# An antibody Fv against a bacterial DUF2442 domain-containing protein

This site on a bacterial DUF2442 domain-containing protein poses a problem of mixed chemistry. A helix presents lysine and arginine, nearby strands offer nonpolar surface, and glutamates lie close by, so a binder must accommodate both signs of charge while fitting a hydrophobic patch. Every structure and binding effect described here was computed, not measured.

Target sequence: MNPCVKTVQVTDDYSLILQFTDGSRGVYDCKPLLDFGVFKELRDKPYFKRAAVEHGTVVWPHEQDICPDTLYLDSVKLENAT

Starting Fv: VH: QVQLQESGPGLVKPSETLSLTCTVSGFSDTNLEVHWVRQAPGKGLEWLGVIDLDGDKYYNTPFTSRLTISVDTSKNQFSLKLSSVTAADTAVYYCARMRLDYFLHWGQGTLVTVSS VL: EIVLTQSPDFQSVTPKEKVTITCRASQSIDKYLHWYQQKPDQSPKLLIKHASRLESGIPSRFSGSGSGTDFTLTINSLEAEDAATYYCQQGGGYTATFGQGTKLEIK

Modelled complex:
């Protein structure tokens, strides 16, 4: 079972900076999602910035979510700084 | 636990500028969005505006000419200034943190009275 | 701009009775309406999010329903401490909008 998301920080360029429950960190690029279905609403930057963690993954106010396995497997991994 | 606390003078003279500060503590992420809401005595809640830690902000339309909201990220302090006040601006002023699209955490509120 | 209109503005109520408060949105907001309780001299307190999801720690006598433009807050057996003012709210775009409030008083 892949680790779940513990925290999320959003960026100005539609990316998510993620911390996972195994202590690893990653960056997930949401730009490819913005053309599809319910994710089109994420194009509104103030709306995008309202991302939060619920049930081990990232959600938005109108219940868009991303599969936690997708976030873990497809994010670009970061080394822990400091 | 996220905590918000409003502070500022309780009395402001007509035509002057109302100035308030909201100090936020106890949060562990960087997605902090602080809203200002006021409530005149015996009246309902009135949304004034929003700012986040990046300084991105939006004001309720009736207030765009008089309202300034700002943030000092080094102190996690959010400021509100309302210019040219009248008795109609007498209210309890709240700061509140929005999570997703609802207000989960509120300050205790501070009464500002506009009087000569 | 979305306008939220509550009904009634005021209701005098008897303990243990069922109380119903409505909120109407000027255009569809799906289920993304939230309810707050405010007692005198206190900050608002979140009761219900997304029309029907009870916030942690809120008594089960509170419930919510609706979608689109018409929403209802229900108190199934009123307690004396439920005397308060109730607000609906939506948070679309850059803004937030509150209903005008419904005040409940005990007879």

Numbering is sequential along each chain. Binder residues are marked VH or VL, and unmarked residues belong to the target.

## The light-chain tyrosines

Round 1 made the replacement VL Tyr32His in CDR-L1, where the tyrosine lay against His62 and Glu63, hydrogen bonding to Glu63 and the His62 backbone. Predicted binding was reduced, and the starting design remained the running best. Histidine kept only the packing against His62, probably because it lacked the tyrosine's reach.

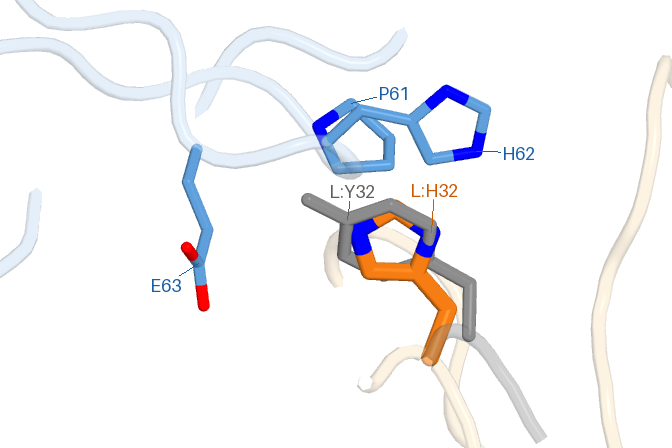
VL Tyr32His near Pro61, His62 and Glu63, with the old side chain gray, the new one orange and target residues blue. These views use one predicted model apiece and draw its polar contacts as dashes; a bond that most other predictions lack is treated as absent in the text.

Round 2 tried VL Tyr94Arg in CDR-L3, replacing a ring that rested on Pro46 of the target helix. Predicted binding was essentially unchanged, and the tyrosine stayed. Arginine also rested on Pro46, suggesting that its aliphatic stem could stand in for the ring.

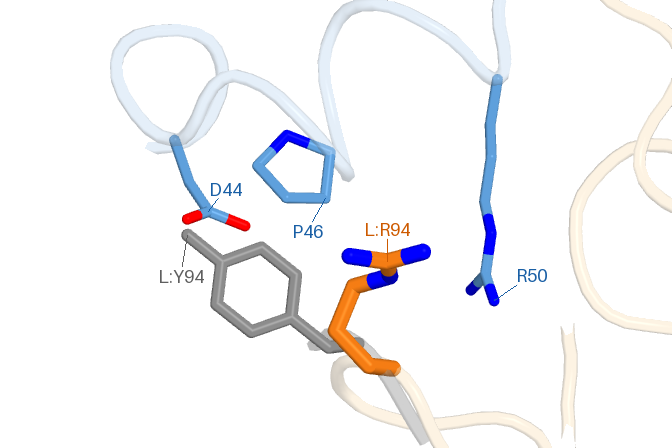
VL Tyr94Arg with Asp44, Pro46 and Arg50.

## The nonpolar patch and the adjoining loop

In round 3, VH Leu100Tyr changed the CDR-H3 residue that nestled against Ala52, Val59, Trp60 and Pro61. The variant was less likely to bind, by the model, and was dropped. Tyrosine contacted Val59, Pro61 and Glu63, and its backbone hydrogen bonded to Arg50, but it left Ala52 and Trp60. VH Arg99 lost its hydrogen bond to Val53, and VL Lys31 its salt bridge to Glu63. The larger ring apparently fitted the patch poorly.

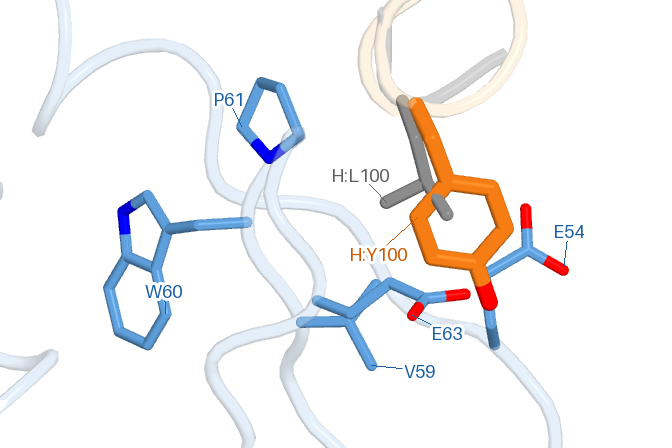
VH Leu100Tyr near Val59, Trp60, Pro61 and Glu63, with the old binder laid onto the new pose.

Round 4 introduced VL Gly92Glu at a CDR-L3 position that only grazed Arg50. Predicted binding improved, making this the running best. The glutamate merely brushed His62, while VL His50 gained packing against Glu63. These modest changes do not clearly explain the gain.

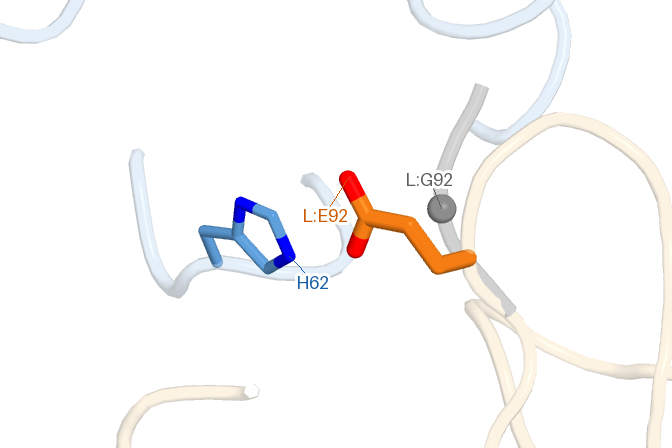
VL Gly92Glu beside His62.

Round 5 repeated VH Leu100Tyr on the new background, where leucine still covered Ala52, Val59, Trp60 and Pro61. Predicted binding was far weaker, so leucine was retained. The Fv could not be placed reliably on the target, leaving no new contacts to interpret.

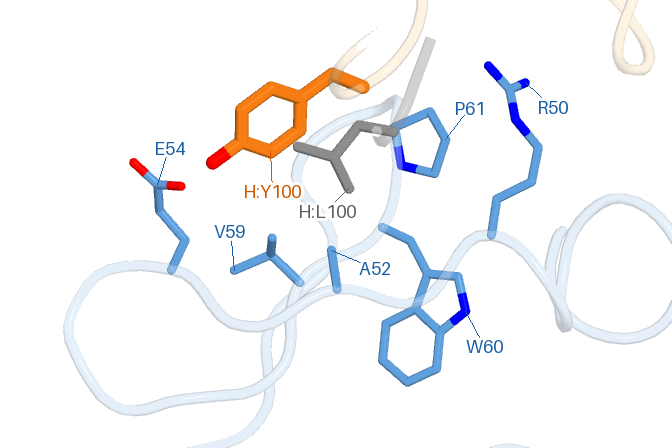
VH Leu100Tyr with Ala52, Val59, Trp60 and Pro61.

## Around the helix and the His62 loop

Round 6 tested VH Asn31Asp in CDR-H1, where asparagine leaned on Lys49 and hydrogen bonded to its backbone. Predicted binding fell, and the replacement was discarded. Aspartate made only glancing contact with Val8 and Ala51, although VH Tyr102 gained a hydrogen bond to Glu54. The backbone bond probably needed the amide as a donor, a role a carboxylate cannot fill.

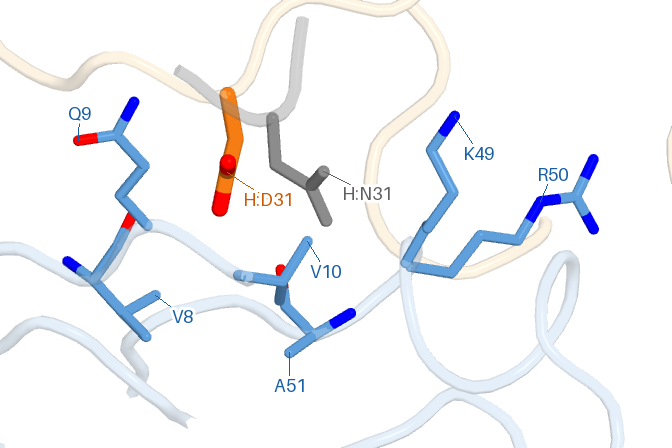
VH Asn31Asp with Val8, Lys49 and Ala51.

In round 7, VL Tyr94Met exchanged the ring on Pro46 for a flexible nonpolar chain. The design was about as likely to bind, by the model, and was not adopted. Methionine only skimmed Pro46 and Arg50, which suggests that close packing here contributed little on this background.

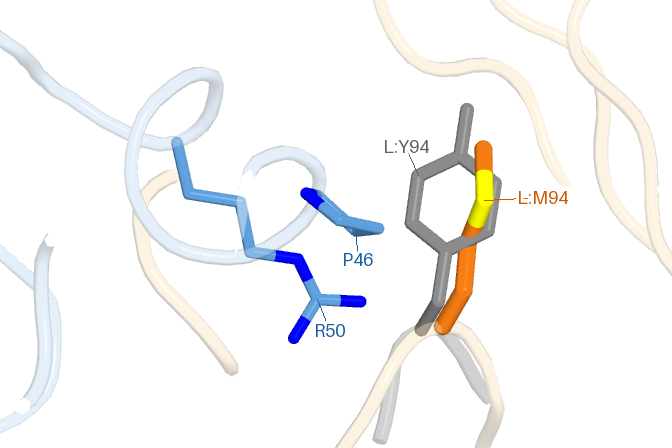
VL Tyr94Met near Pro46 and Arg50.

Round 8 made VL Tyr32Ile, removing a ring that lay on His62 and hydrogen bonded to its backbone. Predicted binding weakened, and tyrosine was kept. Isoleucine still touched His62 but lacked the hydrogen bond, and VL Lys31 and VL His50 lost their contacts with Glu63. These losses seemingly outweighed a new hydrogen bond from VL Tyr94 to Asp44.

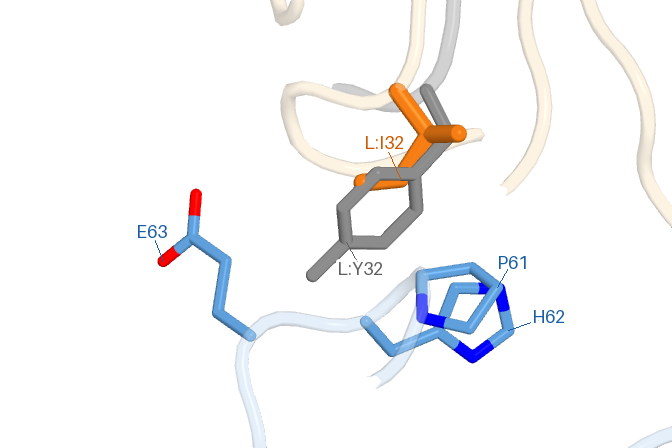
VL Tyr32Ile with Pro61, His62 and Glu63.

Round 9 placed VH Asp56Trp in CDR-H2, where the aspartate formed a salt bridge with Lys49. Predicted binding held about level, and the running best stood. Tryptophan settled against Pro46, while VH Asn31 gained contact with Val10 and VL Tyr94 with Asp44. The new contacts may have offset the lost bridge, or VH Asp52 and VH Asp54 may have sufficed for Lys49.

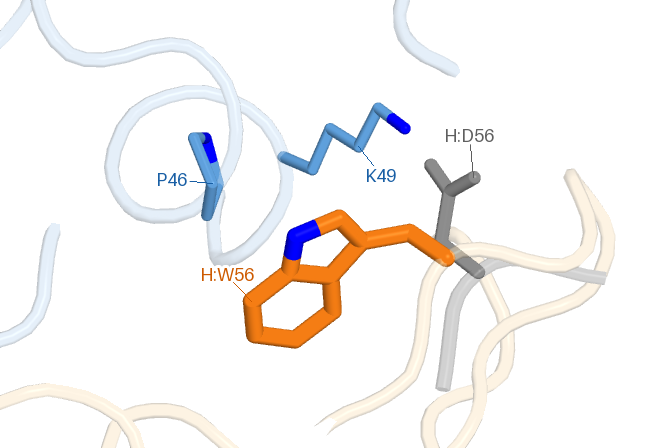
VH Asp56Trp near Pro46 and Lys49.

Round 10 tried VL Gly91Asp in CDR-L3, where the glycine backbone hydrogen bonded to Arg50. Predicted binding was stronger, and the running best became VL Gly91Asp + Gly92Glu. A salt bridge to Arg50 took the place of the backbone bond, and VL Tyr94 gained packing against Arg50 and a hydrogen bond to Asp44. Charge pairing is the likely reason, since arginine's broad guanidinium group could engage this carboxylate as well as VH Glu33.

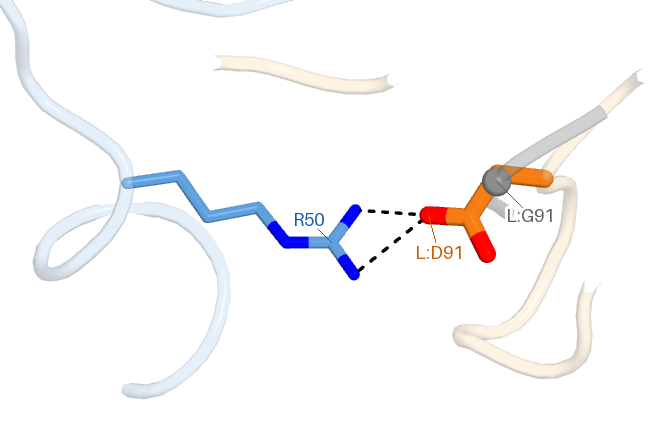
VL Gly91Asp beside Arg50.

## The heavy-chain loops along Pro61 and the strands

In round 11, VH Asp101Ser shortened a CDR-H3 side chain that sat against Pro61. The result was less likely to bind, by the model, and was set aside. Serine scarcely reached Pro61, and neighboring VH Leu100 lost contact with Val59. Looser packing on the patch probably cost more than a new salt bridge between VL Arg53 and Glu63 returned.

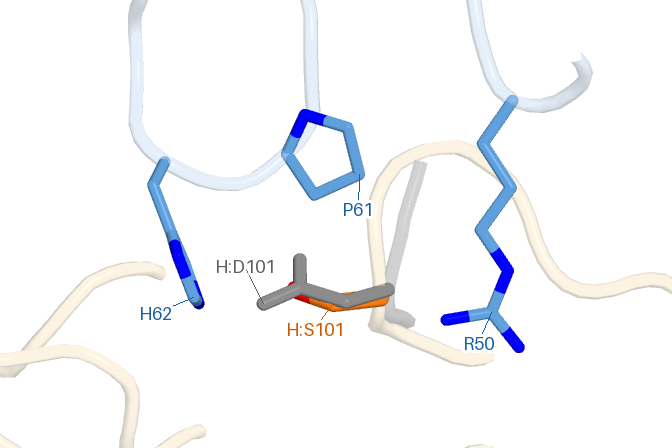
VH Asp101Ser with Arg50, Pro61 and His62.

Round 12 made VH Asp29Phe in CDR-H1, where aspartate had only faint contact with Val8. Predicted binding was greatly reduced, and the aspartate stayed. Phenylalanine found no lasting partner, and the Fv shifted on the target. New interactions formed, including a salt bridge from VH Arg97 to Glu54, but VH Thr30 lost its packing on Gln9, VH Asn31 its bond to the Lys49 backbone, and VH Glu33 its bridge to Arg50. The aspartate may have supported the loop's shape, or the bulky ring may have disturbed it.

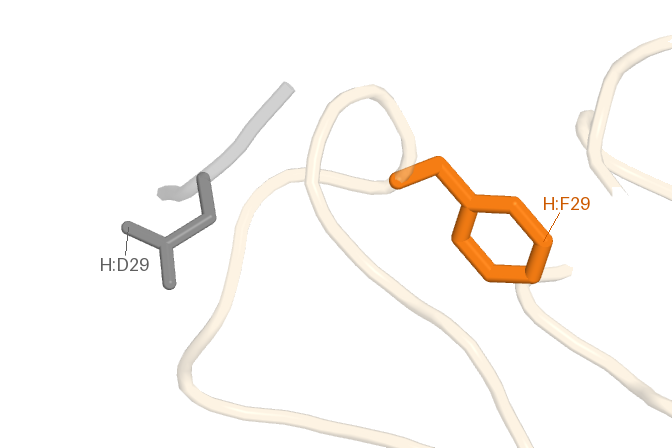
VH Asp29Phe, with the old binder laid onto the new pose.

Round 13 tested VH Ser28Lys at the adjacent position, which lightly touched Thr7. There was no appreciable change in predicted binding, and serine remained. Lysine made no persistent target contact and presumably faced solvent.

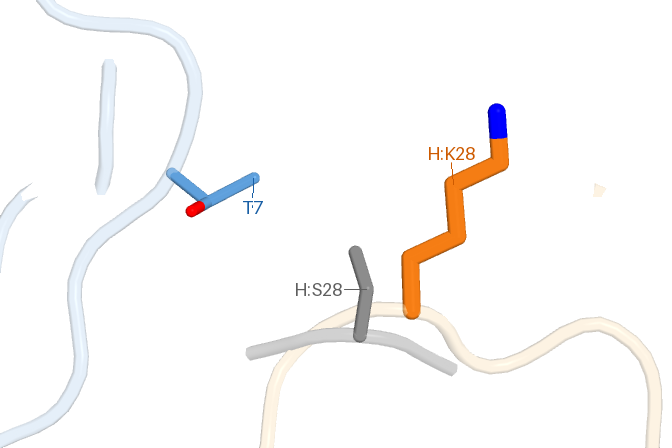
VH Ser28Lys near Thr7.

In round 14, VH Thr30Ser removed a methyl group from a residue that packed against Gln9 and hydrogen bonded to the Val10 backbone. Predicted binding stayed much the same, and the replacement was not carried forward. Serine only brushed Val8 and Gln9, so the threonine's contacts apparently added little.

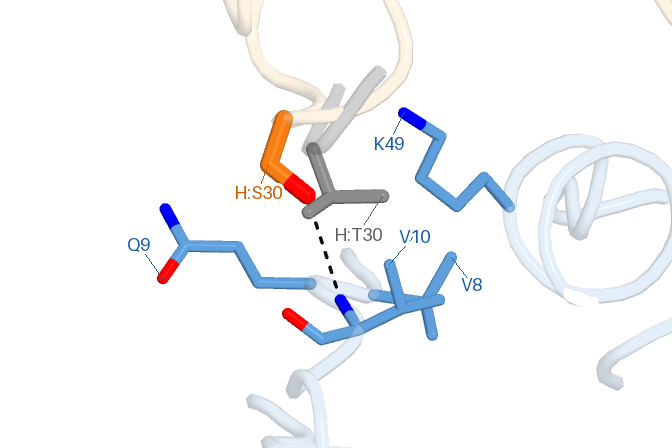
VH Thr30Ser with Val8, Gln9 and Val10.

## The acidic side of the site

Round 15 reversed a CDR-H3 charge with VH Arg99Asp. The arginine had lain against Ala52 and hydrogen bonded to the Val53 backbone. Predicted binding was weaker, and arginine was retained. Aspartate hardly reached Ala52 and lost the backbone bond, though VH Tyr102 gained a hydrogen bond to Glu54. A short acid probably suited this position poorly, lacking a donor and bringing negative charge toward Glu54.

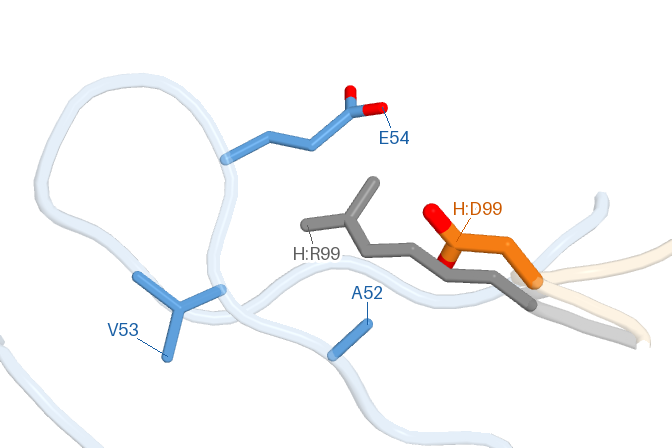
VH Arg99Asp with Ala52, Val53 and Glu54.

Round 16 tried VL Tyr32Val, where the tyrosine packed against His62 and Glu63 and bonded to the His62 backbone. Predicted binding declined, leaving the running best in place. Valine contacted only His62, VL Lys31 lost its bridge to Glu63, VH Thr30 its packing on Gln9, and VH Asn31 its bond to Lys49. Like histidine and isoleucine, valine apparently could not replace the long, hydroxyl-tipped ring.

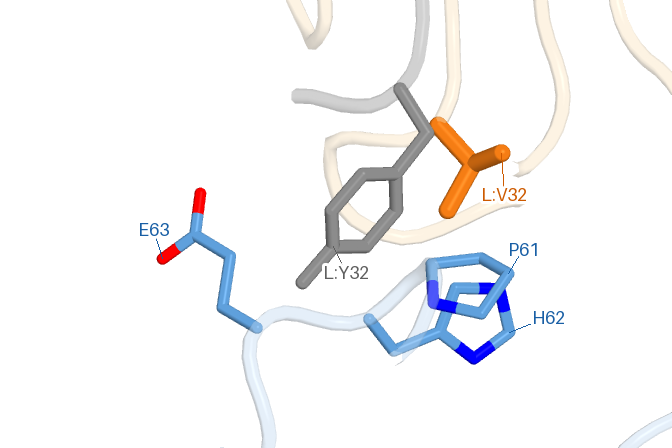
VL Tyr32Val with Pro61, His62 and Glu63.

## The whole interface

The best design overall was VL Gly91Asp + Gly92Glu, with VH unchanged. Its predicted binding was far stronger than that of the starting Fv, although confidence in the modelled interface was only moderate.

Final Fv: VH: QVQLQESGPGLVKPSETLSLTCTVSGFSDTNLEVHWVRQAPGKGLEWLGVIDLDGDKYYNTPFTSRLTISVDTSKNQFSLKLSSVTAADTAVYYCARMRLDYFLHWGQGTLVTVSS VL: EIVLTQSPDFQSVTPKEKVTITCRASQSIDKYLHWYQQKPDQSPKLLIKHASRLESGIPSRFSGSGSGTDFTLTINSLEAEDAATYYCQQDEGYTATFGQGTKLEIK

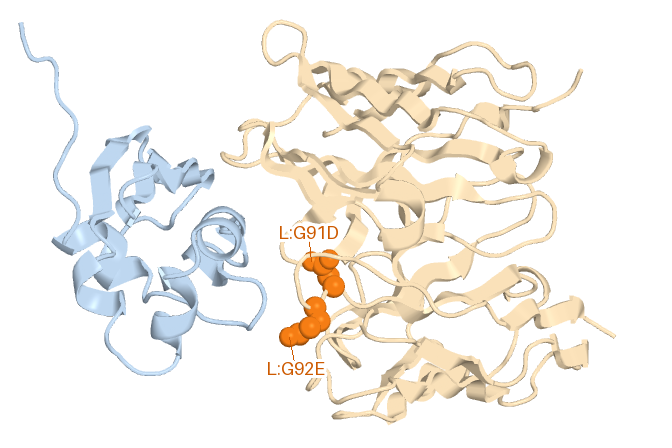
The final complex, with the target pale blue, the binder pale orange and the VL Gly91Asp + Gly92Glu side chains as orange spheres.

The predictions favor acidic side chains facing the basic helix. VH Glu33 and VL Asp91 paired with Arg50, while VH Asp52, VH Asp54 and the replaceable VH Asp56 paired with Lys49. Glutamate was also favored at VL 92, for unclear reasons. Acids did not help everywhere: VH Asn31 and VH Arg99, which bonded to the target backbone, both fared better than aspartate.

On the nonpolar patch and adjoining loop, the predictions favor leucine at VH 100, aspartate at VH 101 against Pro61, and tyrosine at VL 32 reaching the His62 backbone. They argue against tyrosine at VH 100, serine at VH 101, smaller side chains at VL 32, and phenylalanine at VH 29, despite that position's slight target contact. VH 28, VH 30 and VL 94 tolerated the replacements tried, without a predicted gain.